# Tuning a minibinder against a Streptomyces I36 peptidase inhibitor

The target is a peptidase inhibitor family I36 protein from Streptomyces.

Target sequence: MTNLFRSTRIKAAAAAASTVLLAGTGVTLGAAPAHAAKSDCPAGALCVWTQPDYRGTMGKVYGNNNDLTIYYAFNNVKSLYNNGNDCDVAIYTGKNRSGYSMTIDRGDAIPELSVNSVFYNDIASNYWSCPWPA

Starting minibinder: QEQLYLEVYEEISGKRYRVRMPLTPEQQQQLQQQGGGNQKQFQQQIQQQFQQQQRRRRRDQQQQQQQQRRQ

Backbone model:
């Protein structure tokens, strides 16, 4: 069954124990910073997740987008993060900057959209507002 | 932009967020008839209507989730 593991490789049990102790902070598994953290969102991006607290499938976009409905995550949004370098971002419920809109300040995040929010599962376009005018 | 908007609020996770709501043609007409005299009352009325819609959205989402669990 696992004879190869017992006879030759089992001496690495000390390494497995130390790995288990690191994963033993898995008592806080849902709080593991790298797994569900905003840190998965690259610099310069607007990111959304299909579950609260930055969990599930992440979607990310750069720049201005007229139609985010082509991305699964933006149709299923439960949390979001503006990791833009310098700019606030406006999110819209409609394509082409239509419908309801909200501005997310640079560095701000919403860890859980309320189910009654107009943006719950519904971000269809975005537009950055930078301090530098073109 | 040609579309008129009114700022309303959503409360999300204990924070208040400003939301720009597009006015319907009927609401835009009502605003023009006010002439600026009753803008606070118009704002309060629209905010109340927006909150009413949010309560309906919550009920609809909860009902939809119940039906999906039964299937």
């Amino acid at each position: 069954m696992t004879n190869l593991f017992r006879s030759t490789r089992i001496k690495a049990a000390a390494a497995a124990a130390s790995t288990v102790l690191l994963a033993g902070t898995g008592v806080t598994l849902g709080a593991a910073p790298a797994h569900a953290a905003k840190s998965d969102c690259p610099a310069g991006a607007l990111c959304v997740w299909t579950q609260p607290d930055y969990r599930g499938t992440m979607g990310k976009v750069y720049g201005n987008n007229n139609d985010l409905t082509i991305y699964y995550a933006f149709n299923n949004v439960k949390s979001l993060y503006n990791n833009g370098n310098d700019c606030d971002v406006a999110i819209y419920t409609g394509k082409n900057r239509s419908g309801y809109s909200m501005t997310i300040d640079r560095g701000d995040a919403i860890p859980e959209l309320s189910v009654n929010s107009v943006f719950y599962n519904d971000i269809a376009s975005n537009y950055w507002s930078c301090p530098w005018p073109a | 932009q040609e579309q008129l908007y009114l700022e309303v609020y959503e409360e999300i996770s204990g924070k208040r967020y400003r939301v720009r709501m597009p006015l319907t043609p009927e609401q835009q007409q009502q605003l023009q008839q006010q002439g600026g005299g009753n803008q606070k009352q118009f704002q309060q009325q629209i905010q109340q209507q927006f909150q009413q819609q949010q309560r309906r959205r919550r009920r609809d989402q909860q009902q939809q989730q119940q039906q999906q669990r039964r299937q």

Nothing here was tested in the lab: all structures and effects on binding are a model's predictions.

## Round 1: Y17R

Tyr17, on the binder's second strand, lay against the target's Met102 and Ile110. Replacing it with arginine was predicted to be advantageous, and this became the best design so far.

Arg17 kept those contacts while adding a salt bridge to the target's Asp108 and a hydrogen bond to the backbone of Ala109. Binder Glu11 also gained a backbone hydrogen bond to target Ser114. Arginine probably suits this spot because its long stem covers the nonpolar patch while its charged tip reaches the acid beside it.

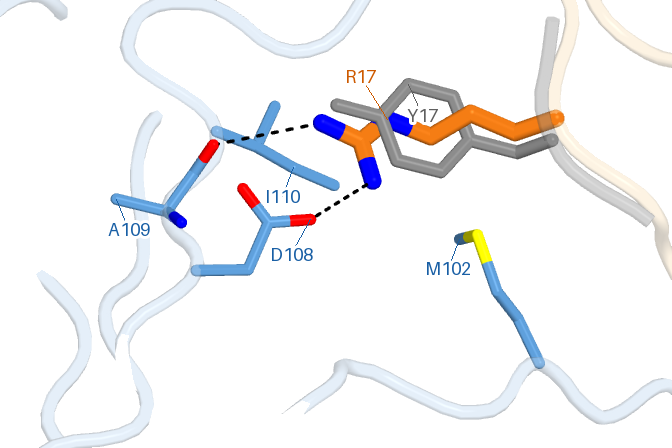
Y17R, with the old side chain in gray, the new one in orange, and target residues Met102, Asp108, Ala109 and Ile110 in blue. In every panel, a dashed line is a polar contact in that particular model; the text counts only contacts that most of the models share.

## Round 2: Q53E

Gln53, in the binder's second helix, only grazed the target's Tyr100. Glutamate here brought a predicted loss and was dropped.

Glu53 leaned more fully on Tyr100, but binder Arg57 left target Asn116 in favor of Val118 and Asp122, and the bond from binder Glu11 to target Ser114 disappeared. The new charge may have drawn Arg57 out of a more useful position.

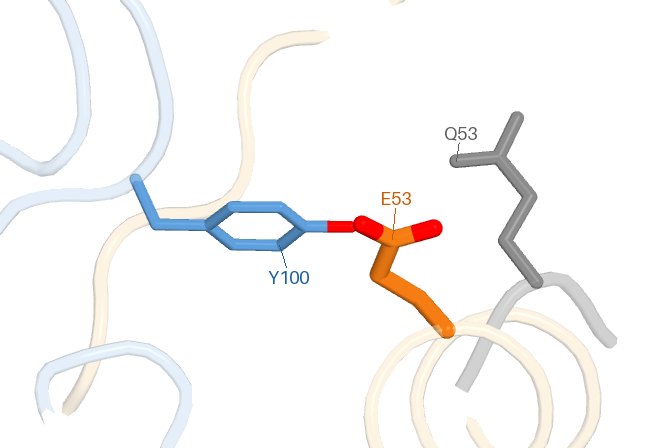
Q53E beside the target's Tyr100.

## Round 3: E10V + F50L

Glu10, on the binder's first strand, rested against target Ser117 and hydrogen-bonded to it and to the backbone of Val118. Phe50, in the second helix, covered the target's Tyr100 and Val118. The pair of substitutions was predicted to be severely damaging and was discarded.

Val10 made no lasting contact, and Leu50 reached only Tyr100. The binder shifted, picking up contacts with the target's Asp108 and Met102 but losing its hold on Leu113 and Ser114. Valine cannot replace glutamate's side-chain hydrogen bonds, a plausible cause, although the two changes were not separated.

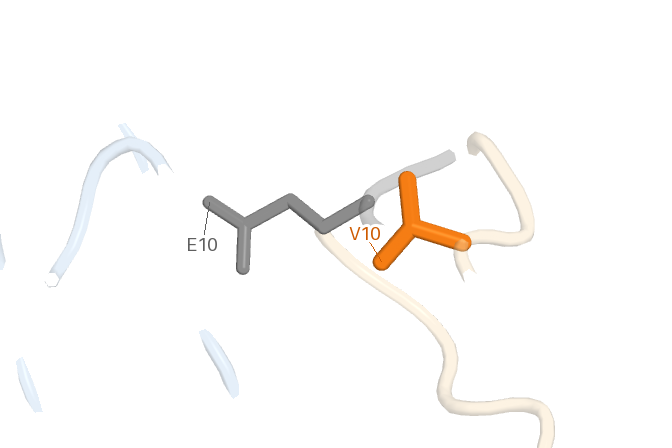
E10V, with the old binder superimposed on the new pose and no target residue near enough to draw.

## Round 4: E7N + M21K

Glu7, on the first strand, had no persistent contact with the target, while Met21, on the second, sat against the target's Tyr100. The result was a predicted gain, and both substitutions were carried forward.

Asn7 stayed clear of the target, and Lys21 lay against Tyr100 much as methionine had. The contacts do not explain the gain or show which change produced it.

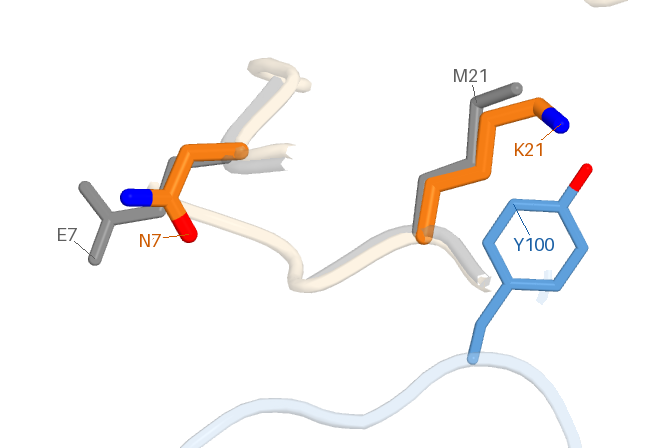
M21K and E7N, shown with the target's Tyr100.

## Round 5: E11L + Q61H

Glu11 bonded through its backbone to target Ser114, and Gln61, in the second helix, touched the target's Val115 and Tyr120. Changing both was predicted to be advantageous, giving a new best design so far.

Leu11 and His61 kept the same partners. Leucine may favor the strand shape more than glutamate does, and a histidine ring may fit well beside valine and tyrosine, but neither idea was tested alone.

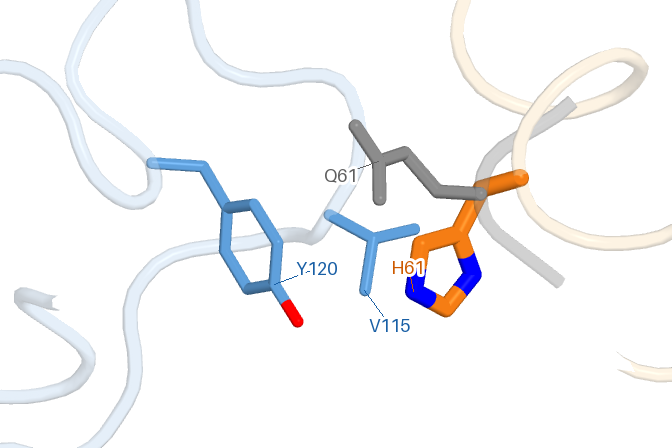
Q61H with the target's Val115 and Tyr120.

## Round 6: R58K

Arg58, in the second helix, by now only brushed the target's Val115 and Asn116. Lysine was predicted to be tolerated, but with no advantage it was not kept.

Lys58 made the same faint contacts, as might be expected from swapping similar charges at the interface's edge.

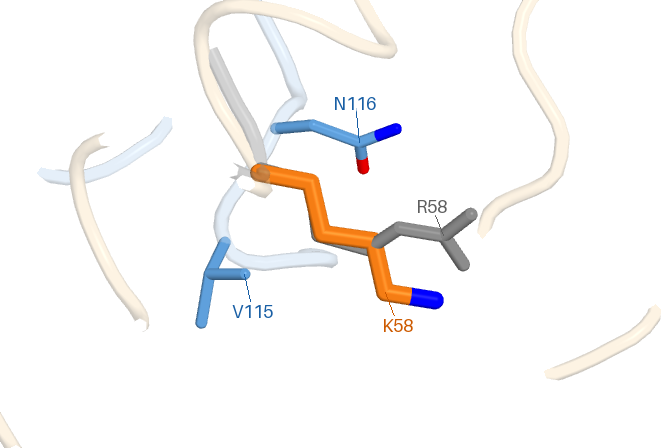
R58K near the target's Val115 and Asn116.

## Round 7: S13D

Ser13, in the loop between the binder's strands, touched target Pro111 and hydrogen-bonded to the backbone of Glu112. Aspartate left predicted binding about level, so serine stayed.

Asp13 still met Pro111 but lost the hydrogen bond, and binder Arg17 lost its bond to target Ala109. Apparently neither bond was essential in this setting.

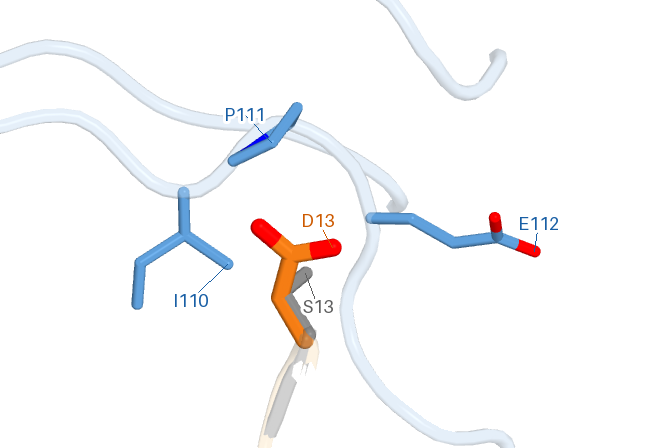
S13D alongside the target's Ile110, Pro111 and Glu112.

## Round 8: S13N + K40E

Ser13, with its contacts to the target's Pro111 and Glu112, was changed together with Lys40, a second-helix residue that did not engage the target. The combination was predicted to be neutral and was set aside.

Asn13 only skimmed the target's Pro111, Glu112 and Ser114, and Glu40 found no partner. This again suggested that the loop position contributes little.

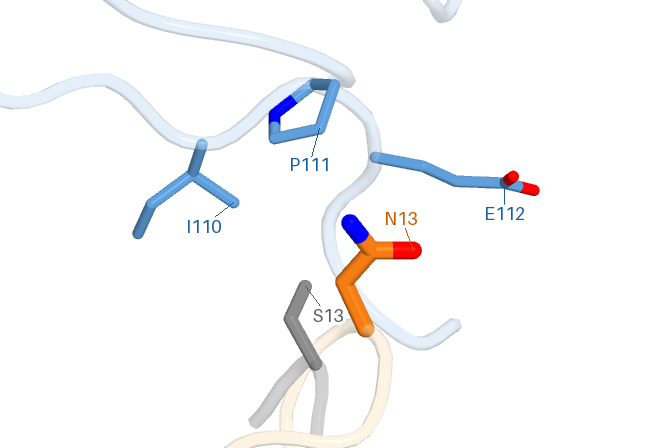
S13N next to the target's Ile110, Pro111 and Glu112.

## Round 9: R57H

Arg57 reached from the second helix to lie along target Asn116 and hydrogen-bond to the backbones of Asn116 and Ser117. Histidine was predicted to be damaging, and arginine was retained.

His57 still touched Asn116 but bonded to the backbone of target Val115 instead. The shorter ring probably cannot span the loop's backbone oxygens as arginine's broad tip can.

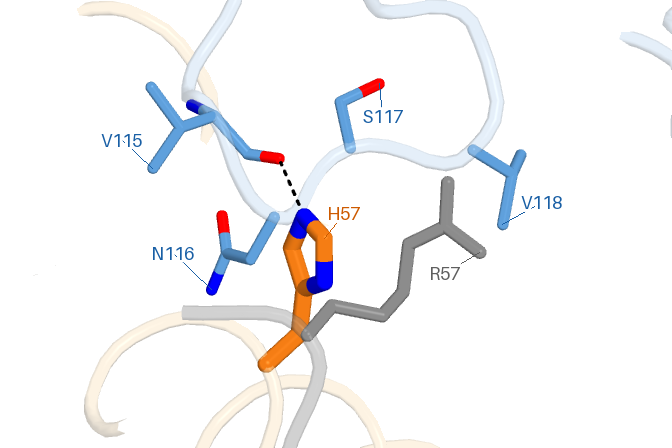
R57H against the target's Val115, Asn116, Ser117 and Val118.

## Round 10: F50H + Q65H

Phe50 contacted the target's Tyr100 and Val118, whereas Gln65, farther along the same helix, had no stable partner. The two histidines were predicted to be tolerated, leaving the best design so far unchanged.

His50 kept Tyr100 but lost Val118, and His65 stayed out of contact. Leu50 had also lost Val118, so that contact alone seems an unlikely explanation for round 3.

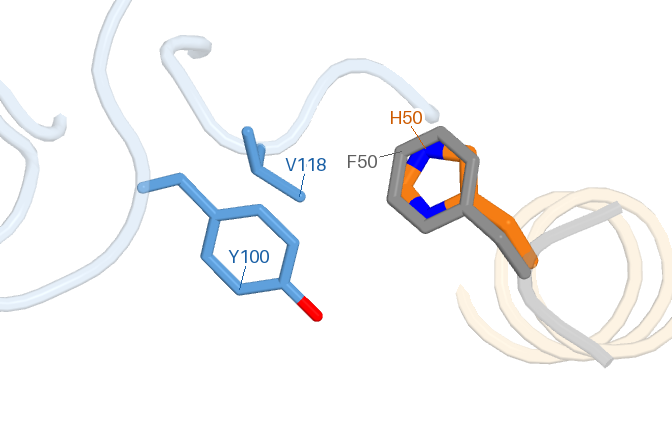
F50H with the target's Tyr100 and Val118.

## Round 11: E10D + K15F

Glu10 held the target's Ser117 and Val118 through hydrogen bonds, while Lys15, on the second strand, had no regular target contact. A large predicted loss followed, and the pair was rejected.

Asp10 scarcely reached Ser117, and Phe15 gained nothing. The bonds from binder Leu11 to target Ser114 and from binder Arg17 to target Ala109 also went. Aspartate keeps the charge but is a carbon shorter, so reach likely matters at position 10, though Phe15 may share the blame.

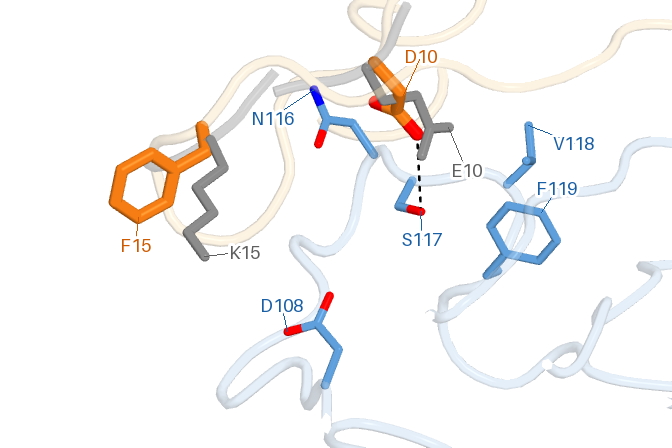
E10D and K15F, shown with the target's Asp108, Asn116, Ser117, Val118 and Phe119.

## Round 12: Q65H

Gln65, which made no sustained target contact, was now changed alone. Predicted binding hardly moved, and the substitution was not adopted.

His65 did not engage the target either. This implied that F50H had itself been close to neutral in round 10.

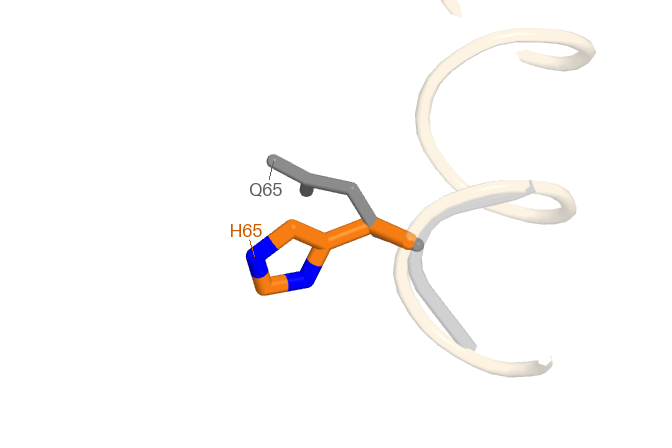
Q65H, with no target residue close enough to show.

## Round 13: L31Y + Q62D

Neither Leu31, in the first helix, nor Gln62, in the second, had a consistent partner on the target. These substitutions were predicted to be tolerated without benefit and were left behind.

Tyr31 and Asp62 also stayed off the target, which probably explains their lack of effect.

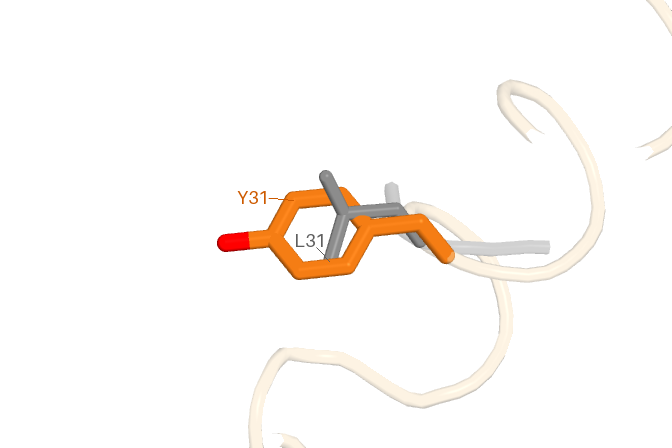
L31Y, with no target residue within drawing range.

## Round 14: Q54E

Gln54, in the second helix, nestled against target Asn116 and hydrogen-bonded to its backbone. Glutamate was predicted to be strongly damaging, so glutamine remained.

Glu54 kept the contact but lost the bond. The two side chains have nearly the same shape, yet glutamine's amide can donate a hydrogen bond and a charged carboxylate cannot. The substitution likely left a negative charge facing a backbone oxygen.

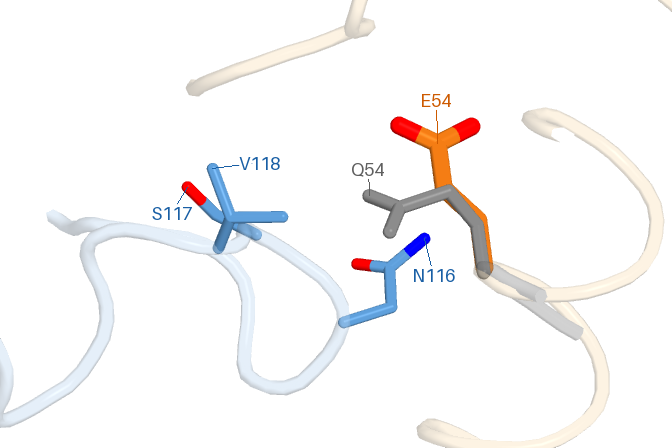
Q54E beside the target's Asn116, Ser117 and Val118.

## Round 15: S13N + K21M

Ser13 contacted the target's Pro111 and Glu112, and Lys21 rested on its Tyr100. Asparagine at the first position and a return to methionine at the second gave no clear predicted change, and neither was kept.

Asn13 again made only glancing contacts, while Met21 still met Tyr100. Either long side chain seems to serve at position 21, which casts doubt on lysine's charge as the source of round 4's predicted gain.

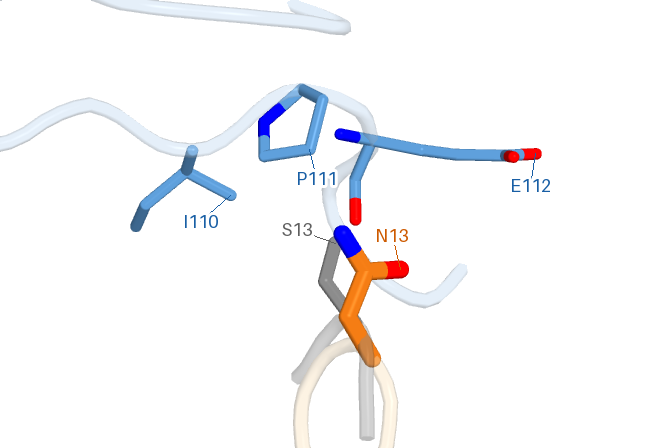
S13N near the target's Ile110, Pro111 and Glu112.

## Round 16: Y5F + P22K

Tyr5, on the first strand, lightly touched the target's Arg97 and Gly99. Pro22, on the second, sat snugly against Gly99 and Tyr100. This pair produced a large predicted loss and was not carried forward.

Neither Phe5 nor Lys22 maintained a target contact, and a new hydrogen bond from binder Gln53 to target Tyr100 did not compensate. Losing proline's compact, rigid ring is the likelier cause, though the missing tyrosine hydroxyl cannot be excluded.

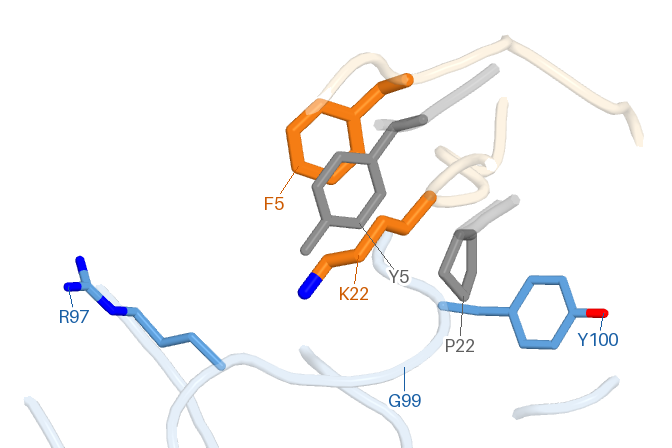
P22K and Y5F with the target's Arg97, Gly99 and Tyr100.

## Round 17: R20F + H61S

Arg20, on the second strand, paired backbone to backbone with target Ser101 and made a further hydrogen bond to it. His61 lay against the target's Val115 and Tyr120. Together the substitutions were predicted to be damaging, and they were dropped.

Phe20 preserved only the backbone pairing, and the small Ser61 reached Val115 but not Tyr120. Either missing interaction could account for the result.

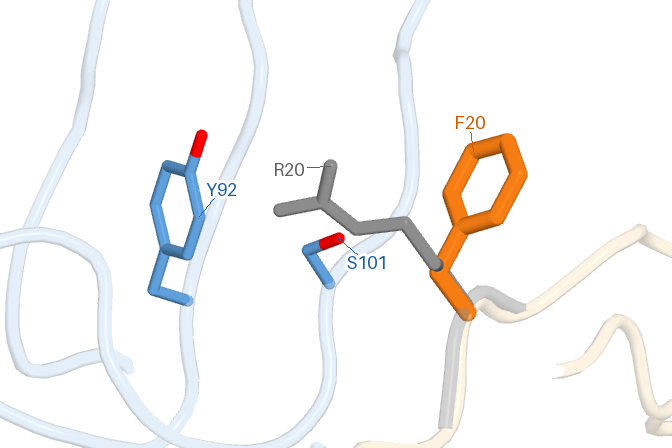
R20F with the target's Tyr92 and Ser101.

## The final design

The best design overall came from round 5 and carried E7N + E11L + Y17R + M21K + Q61H. It showed a large predicted gain over the start, and its interface was modelled with confidence.

Final sequence: QEQLYLNVYELISGKRRRVRKPLTPEQQQQLQQQGGGNQKQFQQQIQQQFQQQQRRRRRDHQQQQQQQRRQ

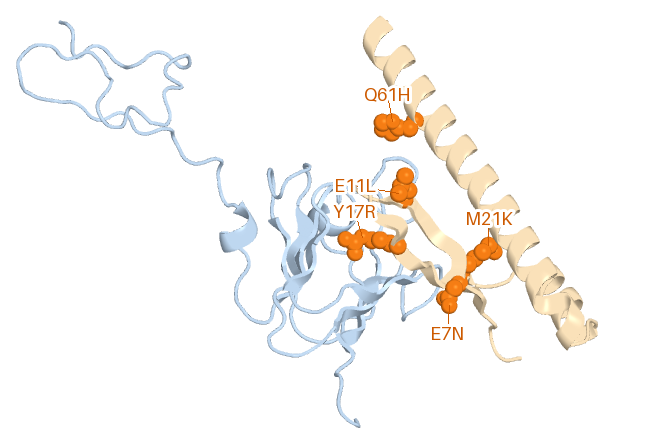
The final complex, with the target in pale blue, the binder in pale orange and side chains that differ from the start as orange spheres.

## What this target wants from a binder

The predictions favor polar side chains with the right reach and bonding ability along the target's Asn116 to Val118 loop. On the binder, that means glutamate at 10, glutamine at 54 and arginine at 57. They also favor arginine at 17, covering the target's Met102 and Ile110 while pairing with Asp108.

Around these, the modelled interface rests on backbone bonds from binder positions 11 and 20 to the target's Ser114 and Ser101. Binder Ile12 and Val19 supply nonpolar contacts, though neither was varied. The target's Tyr100 is best met with a long side chain at 21, phenylalanine or histidine at 50, and probably proline at 22. Paired substitutions tentatively support keeping arginine at 20 and enough bulk at 61 to reach target Tyr120.

The predictions argue against shortening binder residues 10 or 57, or placing glutamate at 53 or 54. Positions 13, 31, 40, 58, 62 and 65 accepted the substitutions tried, but offered no predicted gain.